Review of a nanobody designed against a DUF126 domain-containing protein from Acidimicrobiales

The starting nanobody met its target, a DUF126 domain-containing protein, mainly through CDR3. All structures and outcomes here are computed predictions, untested by experiment.

Target: MILIPDGTWLIPGPIDGASEFVRLDEPLSFWGGFDAATGTIIDRSHPQHGQSLAGKLVAMPGSKGSSGTPGVLGEAIRRGTGPSALIITKADINLVAGALTAAALYDSTCPILLVTQAAFDNLSEVSNET

Starting nanobody: QVQLQESGGGLVQAGDSLRLSCAASGRSISNDVIGWFRQAPGKEREFVAASGIGTYYADSVKGRFTISRNNAKNTVYLQMNSLKPEDTAVYYCVAVDRSKVGKIVLASDFEYWGQGTQVTVSS

Numbering is sequential along each chain. Binder residues Lys103, Val105 and Ala107 formed backbone hydrogen bonds with the target's N-terminal loop, while CDR2 lay against its C-terminus. Each step mutated the best nanobody so far, called the parent sequence.

The first step, Leu106Val, shortened a CDR3 side chain that touched target Ile4 and Leu113. Predicted affinity was much higher, and the mutation was kept. Valine retained both partners and added target Gly7 and Trp9. The pose shifted, separating binder Glu44 from the like-charged target Asp6 but also breaking Arg45's salt bridge to it. The gain may reflect this resettling as much as local fit.

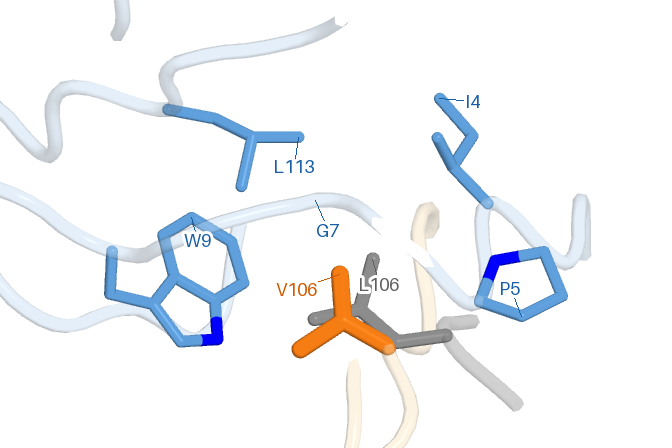
Leu106Val beside target Ile4, Gly7, Trp9 and Leu113, with the old side chain gray, the new one orange and the target blue. Here and below, any dashes link polar atoms that lie close in one sampled model; the text goes by what most predictions agree on, which may be fewer bonds.

Step two combined Tyr56Gln, Lys100Met and Ile104Phe. Tyr56 had contacted target Met1 and Leu3, Lys100 had grazed Pro14, and Ile104 had packed against Ile4, Ile87 and Leu113. The calculation strongly disfavored the variant and gave it no reliable pose. Phenylalanine may have been too bulky for that hydrophobic patch, though it was not tested alone.

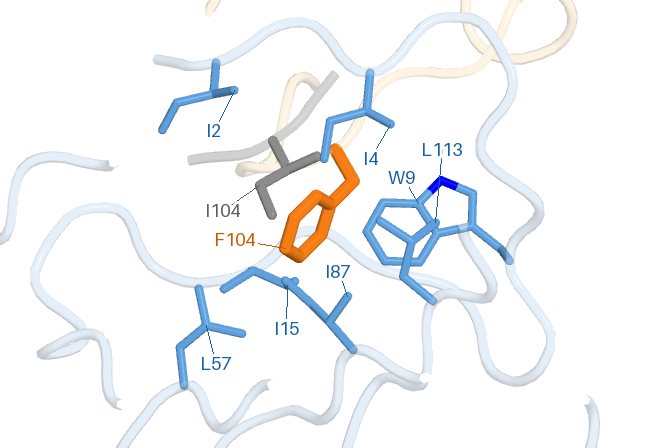
Ile104Phe overlaid on the parent's pose, near target Ile4, Ile87 and Leu113.

Next came Ile53Leu, Gly102Leu and Val106Ile. Ile53 had no consistent partner, Gly102 brushed target Met1, Pro14 and Ile15, and Val106 sat against Ile4, Gly7, Trp9 and Leu113. This variant was predicted to bind far worse and could not be placed confidently. Two mutations were conservative, so crowding or lost flexibility at 102 is a plausible cause.

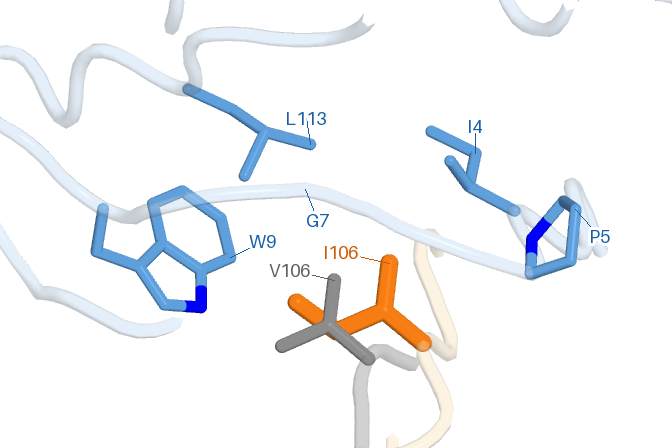
Val106Ile with target Ile4, Gly7, Trp9 and Leu113.

Thr55Asp, in step four, changed a CDR2 residue that by then had no steady contact with the target. Predicted affinity was essentially unchanged, and the parent sequence stayed. Aspartate found no partner either, which probably explains the indifference, although binder Ile104 picked up target Ile15.

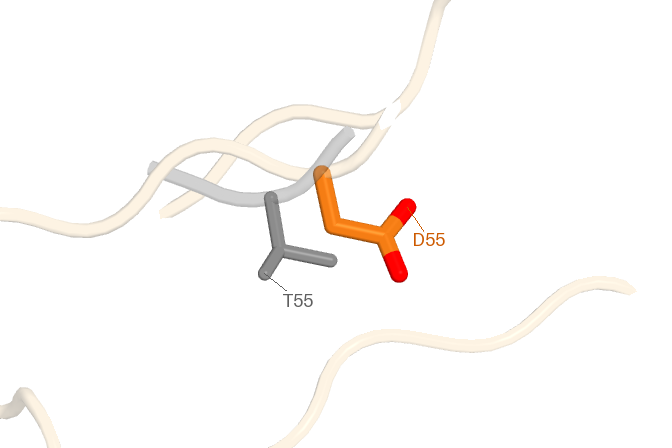
Thr55Asp, with no target residue close enough to be drawn.

Step five introduced Val33Arg, Gly102Leu and Asp109Asn. Val33 had rested on target Met1, Gly102 had lightly touched Met1, Pro14 and Ile15, and Asp109 had hydrogen-bonded to Trp9. The modelled interaction became much weaker, with no dependable pose. Leucine at 102 was again a suspect, as was a long, charged arginine beside the nonpolar methionine.

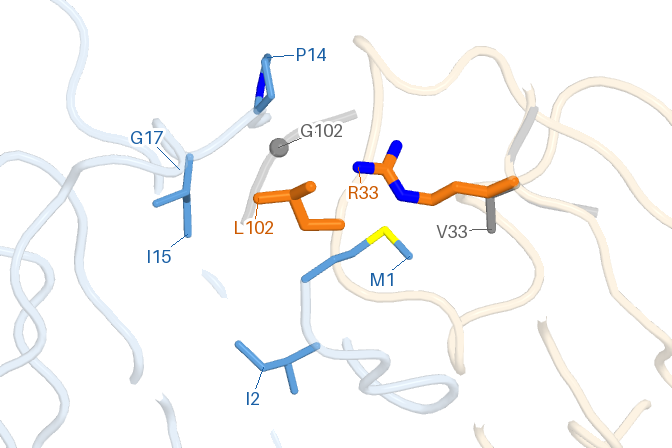
Gly102Leu and Val33Arg superposed on the parent's pose, near target Met1, Pro14 and Ile15.

In step six, Ile53Val and Gly54Asn altered CDR2 residues without steady partners, while Val106Leu restored the original residue against target Ile4, Gly7, Trp9 and Leu113. The calculation favored this set, which became the parent sequence. Val53 formed a backbone hydrogen bond with target Met1 and packed against Met1 and Val126. Asn54 hydrogen-bonded to the target's Leu3 backbone and to Asn122, while Leu106 kept valine's partners except Ile4. The gain probably came from CDR2 bridging the target's N-terminus and the helix carrying Asn122, though no mutation was isolated. Valine at 106 was evidently dispensable in this setting.

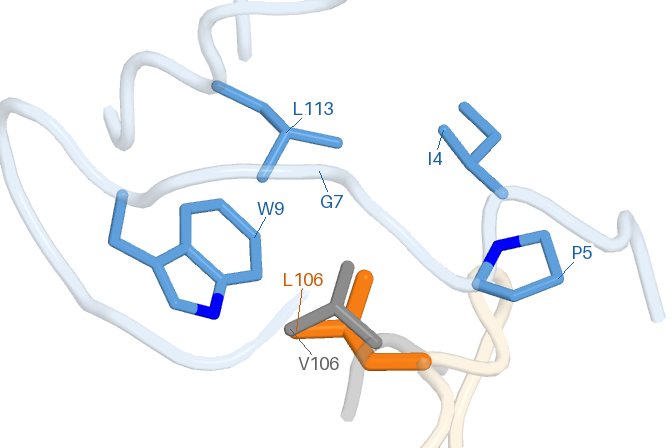
Val106Leu among target Ile4, Gly7, Trp9 and Leu113.

Ala50Gly, Thr55Asp and Ile104Val followed. Ala50 had touched target Leu3, the Thr55 backbone had bonded to Asn122 and Glu125, and Ile104 had contacted Ile2, Ile4 and Leu57. The variant was predicted to bind better, and all three mutations were carried forward. Gly50 only skimmed target Leu3, but binder Phe47, Tyr56 and Phe110 now packed against it. Asp55 preserved the backbone bonds, and Val104 lay against target Ile4 and Ile15. Smaller side chains may have let the aromatic rings close around Leu3, but the credit belongs to the set.

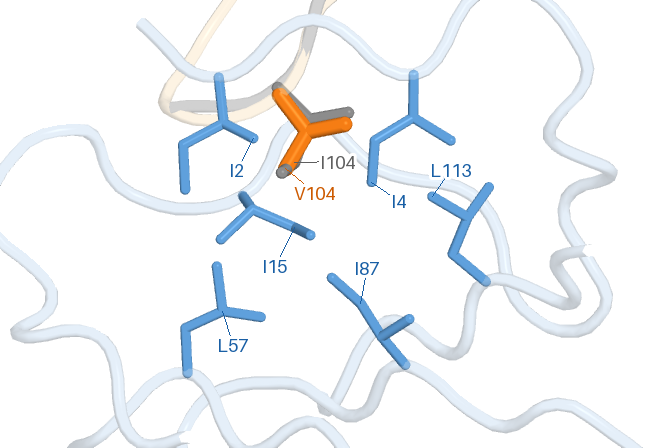
Ile104Val near target Ile2, Ile4, Ile15 and Leu57.

Step eight tried Gly52His, Val53Pro and Phe110Asn. Gly52 had grazed target Met1, Val53 had bonded to Met1's backbone and touched Val126, and Phe110 had covered Leu3. Predicted affinity was far lower, and no trustworthy pose emerged. Proline cannot donate a backbone hydrogen bond and asparagine offers little hydrophobic surface, so either could have contributed.

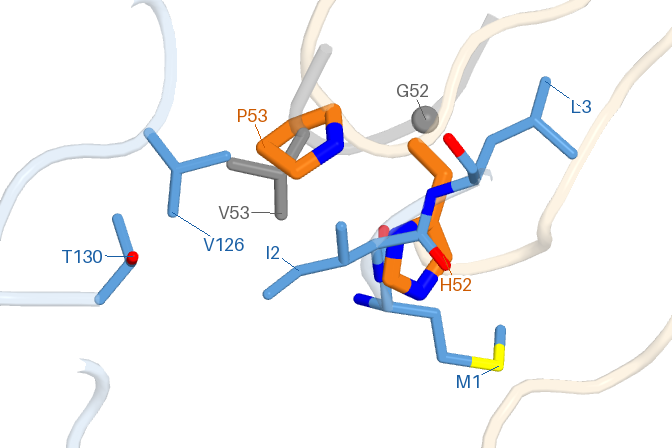
Val53Pro and Gly52His laid onto the parent's pose, by target Met1, Leu3 and Val126.

The ninth step comprised Asn31Tyr, Gly52Gln and Lys103Gln. Asn31 and Gly52 had lain at the edge of target Met1, while Lys103 had hydrogen-bonded to the backbones of Ile2, Ile15 and Ser19. Together the mutations were expected to reduce affinity sharply. Tyr31 found no steady partner, Gln52 still only brushed target Met1, and Gln103 traded the Ser19 bond for bonds to Gly17 and Ala18. The pose moved and Val53 lost its backbone bond to target Met1, suggesting that CDR2 had been dislodged.

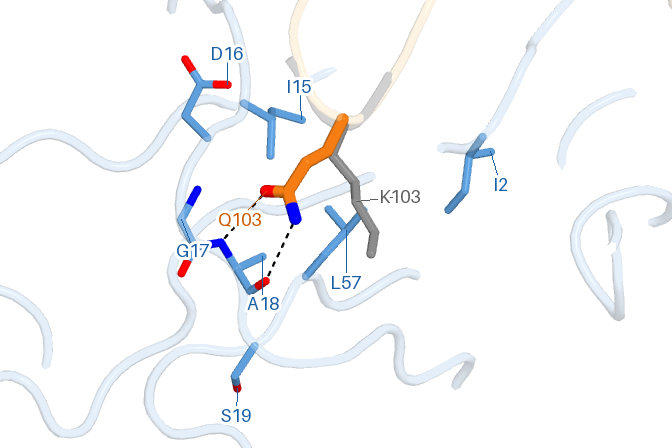
Lys103Gln alongside target Ile2, Ile15, Gly17, Ala18 and Ser19.

Step ten changed CDR2 through Val53His, Asp55Ser and Tyr56Met. Val53 had held target Met1 and Val126, Asp55 had bonded to Asn122 and Glu125, and Tyr56 had spanned Leu3, Pro5, Ala119 and Asn122. Binding was predicted to be much worse. His53 touched target Glu129 instead, Ser55 had no steady contact, and Met56 kept only Leu3. The loop had apparently let go of the helix.

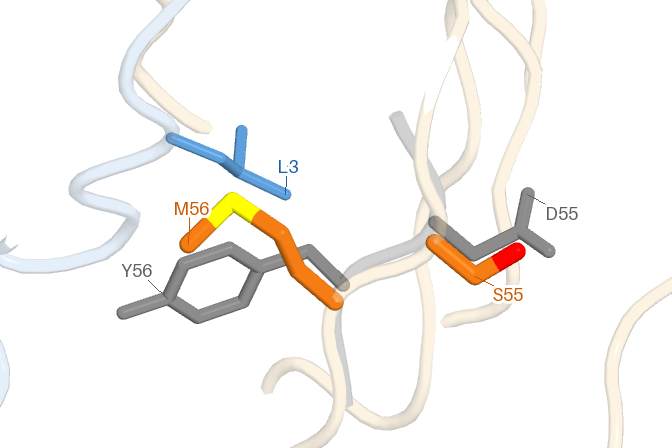
Tyr56Met and Asp55Ser near target Leu3, with the old binder overlaid on the new pose.

Gly52Phe, Tyr56Ala and Leu106Trp came next. Gly52 had bordered target Met1, Tyr56 had reached from Leu3 and Pro5 to the helix, and Leu106 had packed against Gly7, Trp9 and Leu113. The combination was heavily disfavored by the calculation, and its placement was uncertain. It probably added too much bulk at 52 and 106 while leaving a gap at 56.

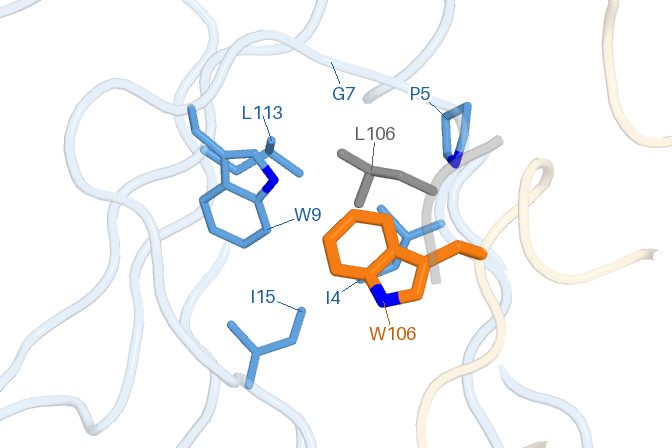
Leu106Trp with target Gly7, Trp9 and Leu113.

Step twelve applied Lys103Gly, Val104Glu and Leu106Thr to CDR3. The old residues had respectively engaged target Ile2, Ile15, Gly17 and Ser19; Ile4 and Ile15; and Gly7, Trp9 and Leu113. Predicted affinity fell steeply, leaving no credible pose. A charge facing isoleucines would likely be costly, and the other mutations removed packing surface.

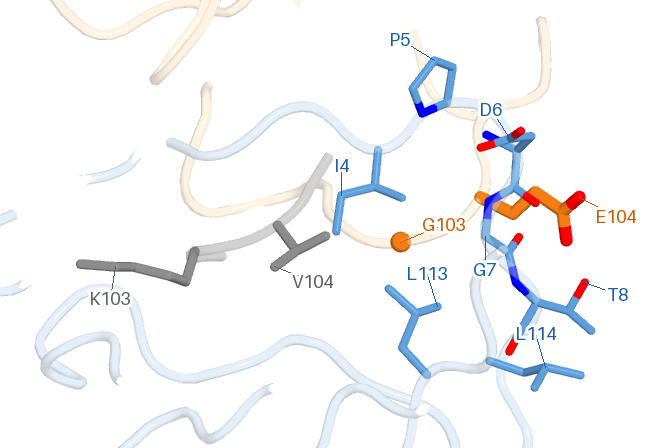
Lys103Gly and Val104Glu superposed on the parent's pose, with target Ile4, Pro5 and Leu113.

In step thirteen, Gly50Leu, Tyr56Arg and Val105Thr replaced residues around target Leu3. Gly50 had barely reached it, Tyr56 had also touched Pro5 and the helix, and Val105 had also covered Met1. The modelled interaction weakened greatly. In a shifted pose, Leu50 packed against target Leu3, Arg56 formed a salt bridge with Glu129, and Thr105 kept its backbone bonds but lost Met1. The new polar contacts apparently could not replace the hydrophobic fit.

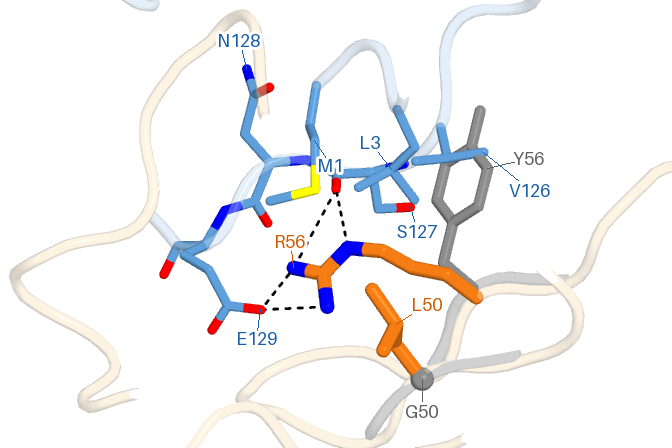
Tyr56Arg and Gly50Leu near target Met1, Leu3 and Glu129, with the old binder laid onto the new pose.

Step fourteen brought Gly52Ala, Asp55Tyr and Tyr56Lys. Gly52 had skimmed target Met1, Asp55 had bonded to Asn122 and Glu125, and Tyr56 had lain between Leu3, Pro5 and the helix. The calculation strongly disfavored these mutations and yielded no convincing pose. Losing the ring at 56 may have mattered, but the causes cannot be separated.

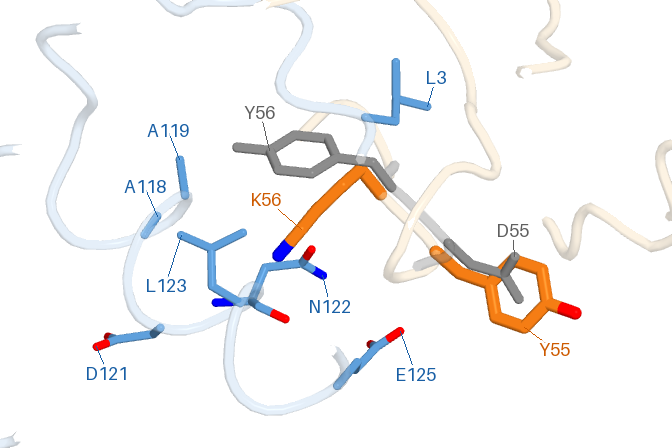
Tyr56Lys and Asp55Tyr overlaid on the parent's pose, by target Leu3, Ala119, Asn122 and Glu125.

Step fifteen joined Gly102Thr, Lys103Gly and Leu106Thr. Gly102 had brushed target Met1, Pro14 and Ile15, Lys103 had bonded to Ile2, Ile15 and Ser19, and Leu106 had touched Gly7, Trp9 and Leu113. The variant was predicted to bind far worse. Thr102 gained a hydrogen bond to the target's Ile15 backbone, but Gly103 retained only the Ile2 bond and Thr106 only Trp9. The losses presumably outweighed that gain.

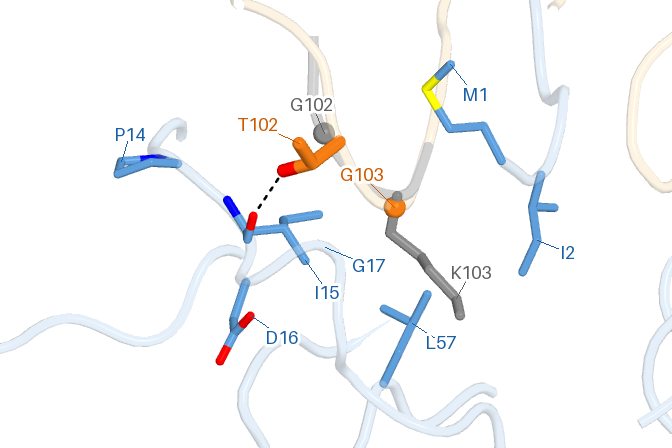
Lys103Gly and Gly102Thr near target Met1, Ile2, Pro14 and Ile15.

The best design came from step seven, with a confidently modelled interface and much higher predicted affinity than the start. It carried Ala50Gly, Ile53Val, Gly54Asn, Thr55Asp and Ile104Val, with leucine back at 106.

Final nanobody: QVQLQESGGGLVQAGDSLRLSCAASGRSISNDVIGWFRQAPGKEREFVAGSGVNDYYADSVKGRFTISRNNAKNTVYLQMNSLKPEDTAVYYCVAVDRSKVGKVVLASDFEYWGQGTQVTVSS

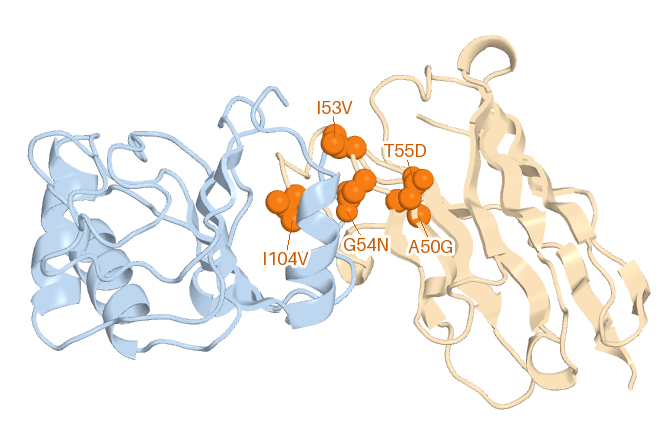
The final complex, with the target pale blue, the binder pale orange and side chains differing from the start as orange spheres.

The predictions favor a binder that holds the target's N-terminal loop, Met1 to Pro5, between CDR2 and CDR3, with backbone hydrogen bonds from Val53, Lys103, Val105 and Ala107. They favor modest aliphatic side chains at binder positions 53 and 104 to 106, aromatic rings at 47, 56 and 110 around target Leu3, and lysine at 103 reaching the backbone of target Ser19. Asparagine at 54 and the backbone at 55 supply hydrogen bonds to the helix at target Asn122 and Glu125.

The calculations argue against replacing Tyr56, enlarging the glycines at 50, 52 and 102, or putting bulky or polar side chains on the hydrophobic patch around target Ile4, Trp9 and Leu113. Those warnings all come from combined mutations, so each is provisional for any single position.